# Design review of a minibinder for a Strongyloidea MSP domain-containing protein

The starting design was a 76-residue helical minibinder that laid two helices across the strands of an MSP domain-containing protein from Strongyloidea. All structures and binding outcomes here were computed, not measured.

Target sequence: MALMATPNSLIFDAKGGKAQYTLINSSQTNLVYKLKCNNYVNYKFSMMEGYIGAGDKQNIEITRTKGPPGKDLFFLHYAVAPEGSKNPQEVCTYVKPIATIFVDMYAYL

Starting binder: EEPVPDDLEVLAESYVDRRLAKGEIGNRADAVFEDMMELLLMELEDDHPGKYSEADKARLRRYGRRVYDRVLAERQ

Structure prediction before any mutation:
Amino acid sequence: MALMATPNSLIFDAKGGKAQYTLINSSQTNLVYKLKCNNYVNYKFSMMEGYIGAGDKQNIEITRTKGPPGKDLFFLHYAVAPEGSKNPQEVCTYVKPIATIFVDMYAYL
Amino acid sequence: EEPVPDDLEVLAESYVDRRLAKGEIGNRADAVFEDMMELLLMELEDDHPGKYSEADKARLRRYGRRVYDRVLAERQ
Repeated sequence: MALMATPNSLIFDAKGGKAQYTLINSSQTNLVYKLKCNNYVNYKFSMMEGYIGAGDKQNIEITRTKGPPGKDLFFLHYAVAPEGSKNPQEVCTYVKPIATIFVDMYAYL
Repeated sequence: EEPVPDDLEVLAESYVDRRLAKGEIGNRADAVFEDMMELLLMELEDDHPGKYSEADKARLRRYGRRVYDRVLAERQ
């Protein structure tokens, strides 16, 4: 609700490729997020945590390396960023998240 | 016992809500619960490597069952 995200799922060539994922902070508060994935062998993310100012957006580029076809996912927690916070990775370990967003990643031969 | 971290609670609720919204639970409810637990355990170990024993993970599984059943009841 406070954080909008697109697309709802991602499709990759199992042999590799790149995809874009956009976070949009539609709230009036600064947000902090942290992203996790079930498969870091085949997927790399341009950003794994960060701040998104009120009304701003963040693009995350996802790079798949060659591997077996199948389904994986990533998810991210997001929360209201504490005033004056400095380290998004650390903040995400103790701030209660508003919600978690899940994104399926499909890889086909 | 040690309380479950807030991020695990939110993860569980959000995951069940997602699977329900996608129409994926129906007669596969046990499989969806197991998928949820895989994510909860992954999150636990990623955030706190080596902190949690097998007994802690069993406690998390019981907690996960309560959250899962509660969210299903509220949404159905």

On binder helix 1, Asp6, Asp7 and Val10 lay along the target's Lys96 to Ala99 stretch. Binder Leu11, Ser14, Tyr15 and Arg18 surrounded target Phe102, with Ser14 hydrogen bonding to the backbone of target Thr100. Binder Arg18 and Lys22 formed salt bridges with target Asp104. On helix 2, Met42 and Glu43 covered target Phe75, while binder Glu43, Asp46 and Asp47 presented an acidic face to target Lys34 and Lys36.

## 1. Val10Asn + Ser14Ile

This candidate tried Val10Asn + Ser14Ile; binding dropped, per the model. No reliable pose emerged, so the cause was uncertain. The pair may have cost helix 1 both its nonpolar contact with target Pro97 and Ala99 and its hydrogen bond to target Thr100.

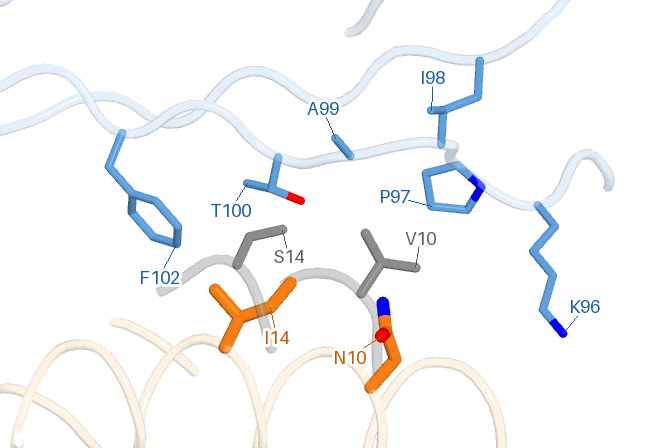
Val10Asn + Ser14Ile near target Pro97, Ala99, Thr100 and Phe102, with old side chains gray, new ones orange and target residues blue. The close-ups each come from a single predicted structure, whose polar contacts are dashed; only those that persist from model to model count as bonds in the text.

## 2. Arg18Phe + Leu39Met

With Arg18Phe + Leu39Met in place, the binder was predicted to outbind the starting design by a wide margin. Phe18 stayed against target Phe102 and Asp104, and binder Arg19 took up the salt bridge. On helix 2, Met39 settled against target Leu73, Phe75 and Phe102, which leucine had only grazed. Better burial of this hydrophobic patch probably helped, though neither replacement was isolated. Both were carried forward.

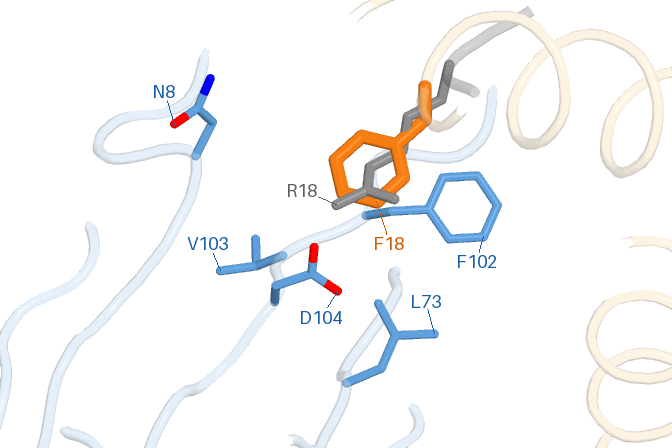
Arg18Phe beside target Leu73, Phe102 and Asp104.

## 3. Leu11Ala + Lys22Leu

In a word, the prediction for Leu11Ala + Lys22Leu was worse, and greatly so. The binder could not be placed with confidence. Alanine would leave a gap over target Thr100 and Phe102, and leucine could not reproduce lysine's bonds to target Asp104 and Tyr106, so either might have contributed.

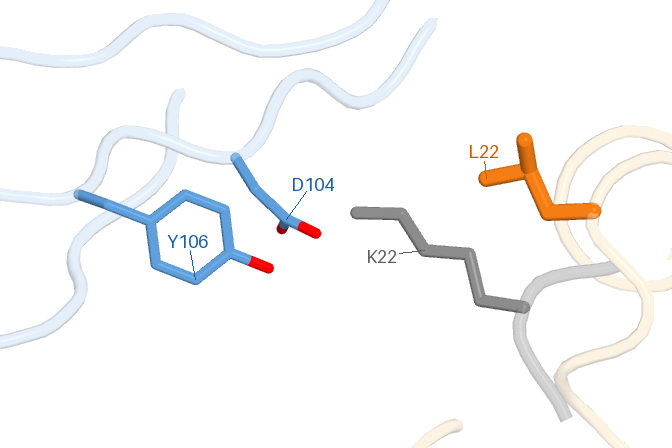
Lys22Leu beside target Asp104 and Tyr106.

## 4. Lys22Gly

With Lys22Gly in place, predicted binding fell. Glycine gave up the salt bridge to target Asp104 and the hydrogen bond to target Tyr106, making no lasting contact in return. Its flexibility may also have loosened helix 1.

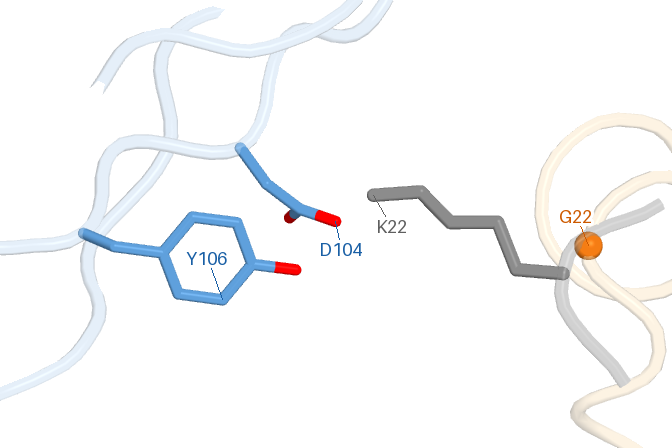
Lys22Gly beside target Asp104 and Tyr106.

## 5. Ser14Glu + Met39Gln

Computationally, the binder carrying Ser14Glu + Met39Gln bound much less favorably than the best design so far. Glu14 added a hydrogen bond to target Thr100, but helix 1 lost its Asp7 and Val10 contacts around target Pro97. Polar Gln39 retained only target Leu73. The lost packing plausibly outweighed the new bond.

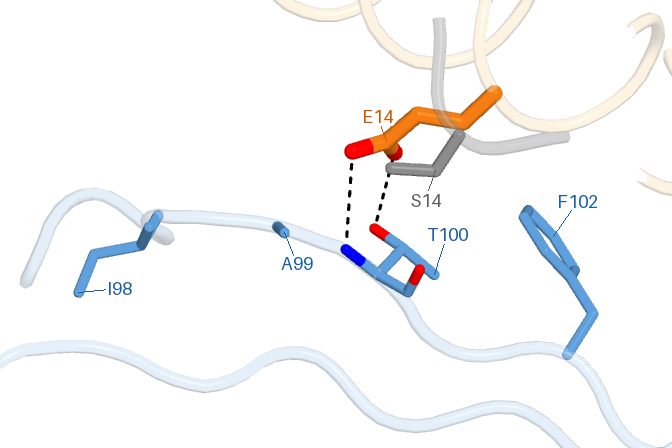
Ser14Glu near target Ala99, Thr100 and Phe102.

## 6. Ser14Asp

Ser14Asp was tried; modelled binding held about steady. The short aspartate preserved the backbone hydrogen bond to target Thr100 and exchanged contact with target Phe102 for target Ala99, apparently an even trade. Serine was retained.

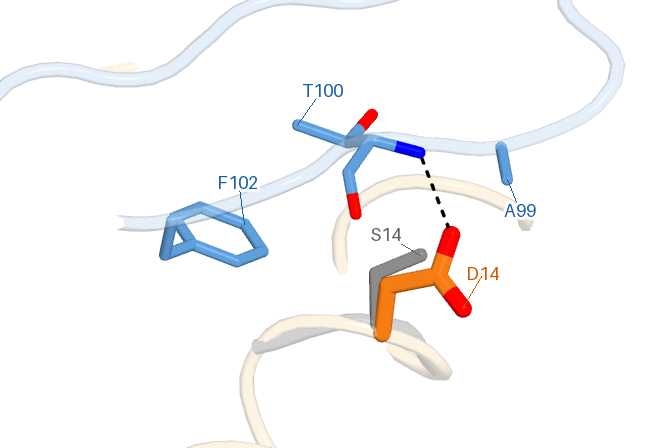
Ser14Asp near target Ala99, Thr100 and Phe102.

## 7. Tyr63Leu

With Tyr63Leu in place, the modelled binder appeared to outbind the best design so far by a large margin. Neither side chain at this helix 3 position made sustained contact with the target, so direct contacts did not explain the gain. Binder Met42 regained target Asn38, and binder Glu43 gained packing against target Lys36 and Phe75, although other contacts lapsed. Repacking within the binder may have adjusted helix 2. Leu63 was carried forward.

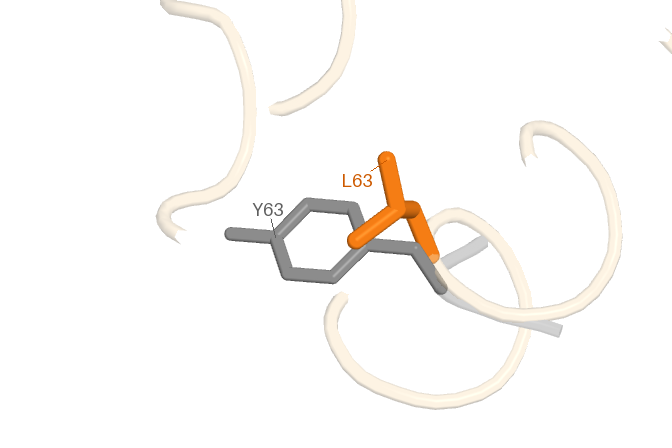
Tyr63Leu, with no target residue near enough to draw.

## 8. Asp6Gln + Met42Val

The short verdict on Asp6Gln + Met42Val was much worse, as computed. Neutral Gln6 lost the salt bridge to target Lys96 and hardly reached it. Val42, shorter than methionine and less suited to a helix, no longer engaged target Cys37, Asn38 or Phe75. The two effects could not be separated.

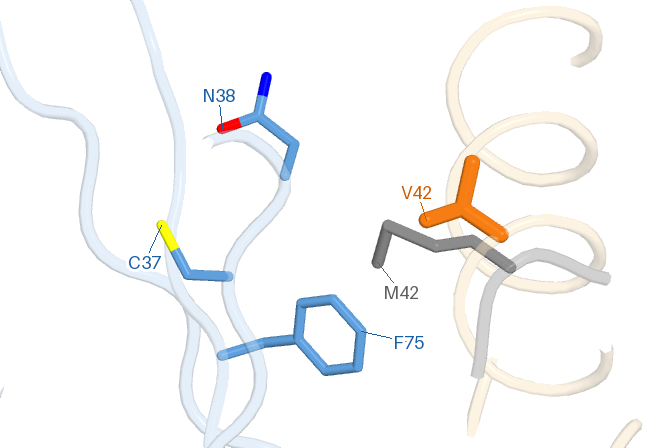
Met42Val near target Cys37, Asn38 and Phe75.

## 9. Tyr15Ile + Met39Leu

With Tyr15Ile + Met39Leu in place, predicted binding fell sharply. Ile15 still touched target Phe102, and Leu39 lost only target Leu73, modest changes for so large a drop. Exchanging an aromatic ring for a β-branched side chain may have disturbed helix 1.

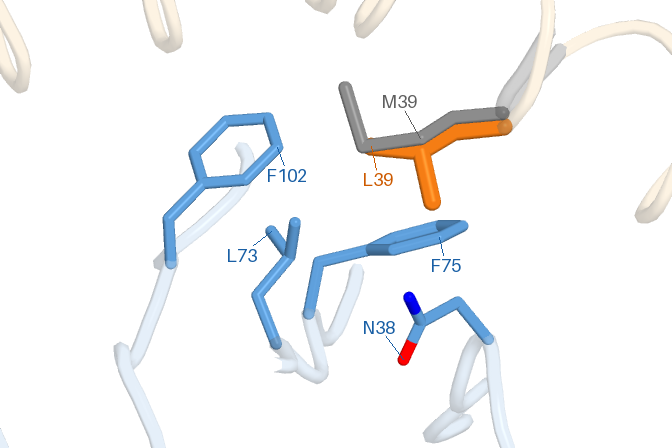
Met39Leu near target Leu73, Phe75 and Phe102.

## 10. Leu11Phe + Glu43Phe

In the calculations, the binder carrying Leu11Phe + Glu43Phe bound less favorably than the best design so far. Phe11 extended beyond target Phe102 to target Phe75 and Thr100. Phe43 preserved glutamate's packing but lost its salt bridge to target Lys34 and hydrogen bond to target His77, which seemed the likelier cost.

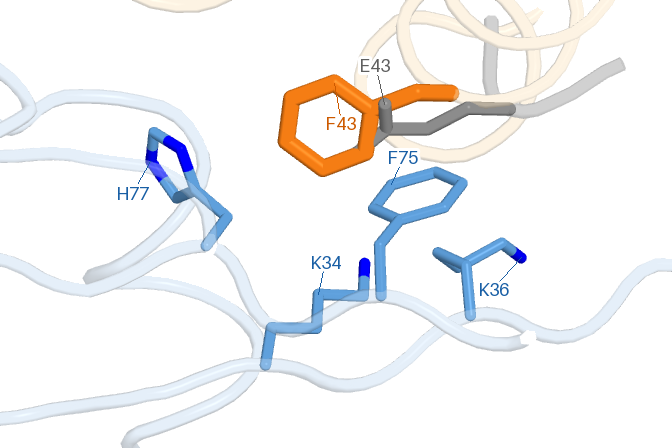
Glu43Phe among target Lys34, Lys36, Phe75 and His77.

## 11. Phe18Trp + Met42Tyr

This candidate tried Phe18Trp + Met42Tyr; binding stayed roughly unchanged, per the model. Trp18, whose ring carries a donor, added a hydrogen bond to the backbone of target Phe102. Tyr42 kept target Asn38 but lost target Cys37 and Phe75, and binder Arg19 lost its salt bridge. Gains and losses may have cancelled, and neither replacement was kept.

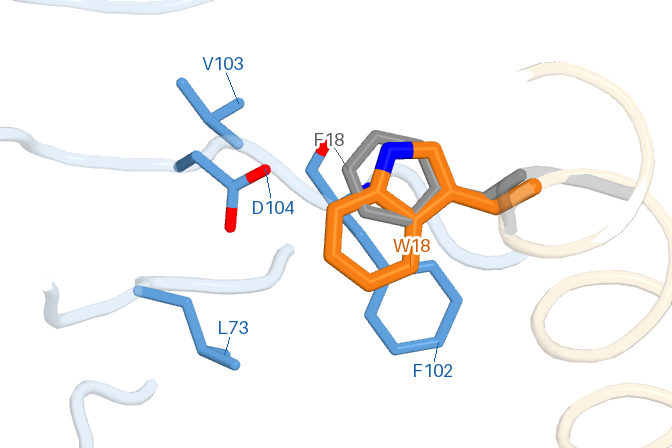
Phe18Trp beside target Leu73, Phe102 and Asp104.

## 12. Glu43Trp

With Glu43Trp in place, the binder was predicted to fall far short of the best design so far. Tryptophan still lay against target Lys36, Phe75 and His77, but the polar bonds to target Lys34 and His77 disappeared. This single replacement suggested that bulk could not stand in for a carboxylate beside the target's lysines.

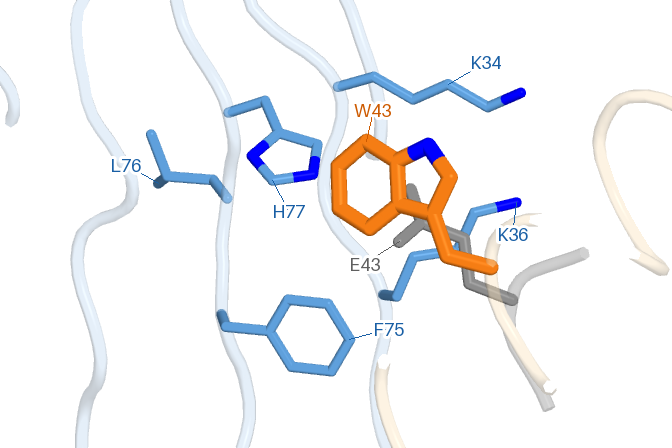
Glu43Trp among target Lys34, Lys36, Phe75 and His77.

## 13. Leu11Phe + Met39Leu

Summed up in a word, the prediction for Leu11Phe + Met39Leu was better. Phe11 spanned target Phe75, His77, Thr100 and Phe102, where leucine had reached only the last. Leu39, the starting residue, released target Phe102 but held target Leu73 and Phe75. The broader aromatic contact was a plausible cause, although each replacement had also appeared in a losing pair and neither was tested alone. Both were carried forward.

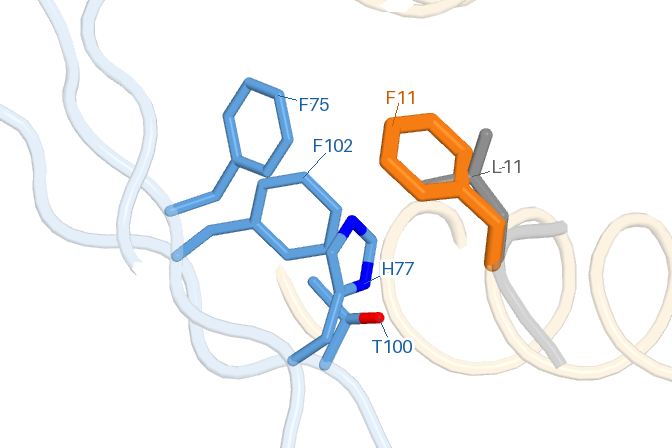
Leu11Phe against target Phe75, His77, Thr100 and Phe102.

## 14. Ser14Asp + Glu43Met

With Ser14Asp + Glu43Met in place, computed binding declined. Asp14 again kept the bond to target Thr100, while Met43 preserved the packing but lost the hydrogen bond to target His77. Because Ser14Asp alone had been neutral in an earlier background, suspicion fell on Met43.

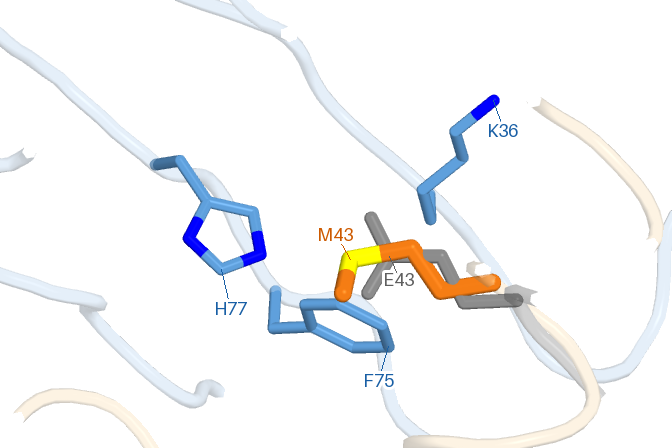
Glu43Met among target Lys36, Phe75 and His77.

## 15. Asp46Glu

Computationally, the binder carrying Asp46Glu bound comparably to the best design so far. The longer acid kept the salt bridge to target Lys36 and hydrogen bonded to target Tyr40. Binder Phe18 and Arg19 lost contact with target Asp104, perhaps offsetting that gain. Aspartate stayed.

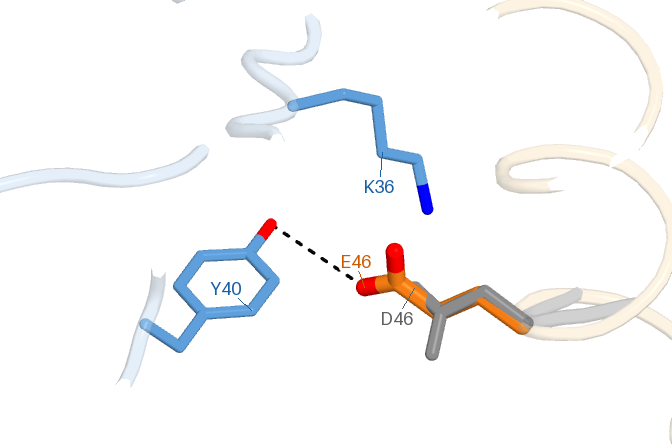
Asp46Glu beside target Lys36 and Tyr40.

## 16. Ser14Val

Ser14Val was tried; modelled binding dropped steeply. Lacking a hydroxyl, valine lost the backbone hydrogen bond to target Thr100. Binder Asp7 and Val10 also came away from the target's Pro97 to Ala99 stretch, suggesting that the branched side chain had unseated helix 1.

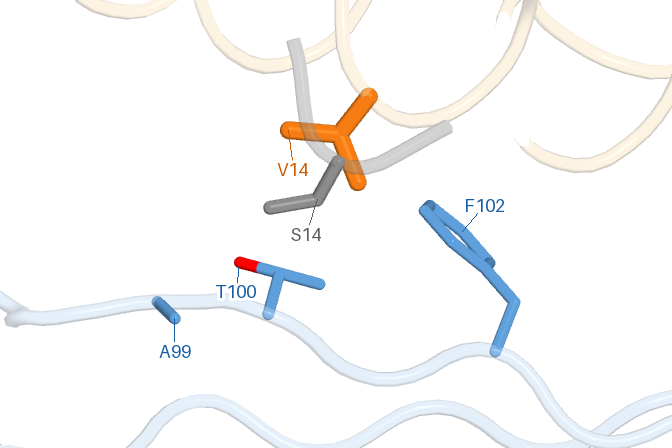
Ser14Val near target Ala99, Thr100 and Phe102.

## The resulting design and the target's preferences

The best design overall was candidate 13, which differed from the start by Leu11Phe + Arg18Phe + Tyr63Leu. It was predicted to bind far better than the start, with a confidently modelled interface.

Final binder: EEPVPDDLEVFAESYVDFRLAKGEIGNRADAVFEDMMELLLMELEDDHPGKYSEADKARLRRLGRRVYDRVLAERQ

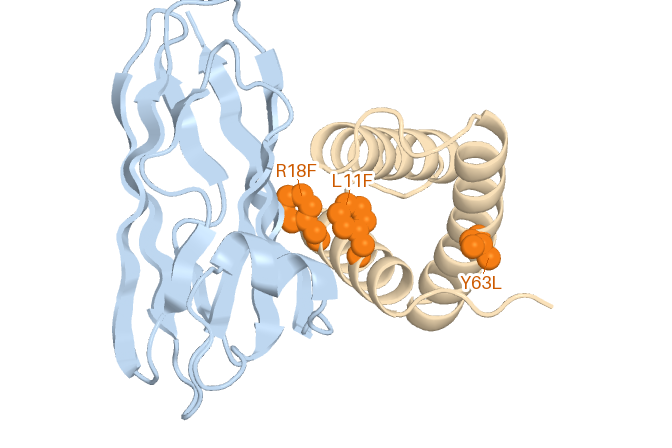
The final complex, with the target pale blue, the binder pale orange and side chains that differ from the start as orange spheres.

The predictions favored hydrophobic cover over target Leu73, Phe75 and Phe102, supplied by aromatic rings at binder positions 11, 15 and 18, leucine or methionine at 39, and methionine at 42. That evidence came from paired replacements, whereas leucine at binder position 63 helped on its own, away from the interface.

Around this patch, the predictions favored polar partners: serine or aspartate at binder position 14 for the backbone of target Thr100, lysine at 22 for target Asp104 and Tyr106, glutamate at 43 for target His77, and acids at 46 and 47 facing target Lys34 and Lys36. They disfavored β-branching at binder position 14, loss of the lysine at 22, and hydrophobic residues at 43. Pairs that shrank binder position 11 or 42, or made 39 polar, also fared poorly.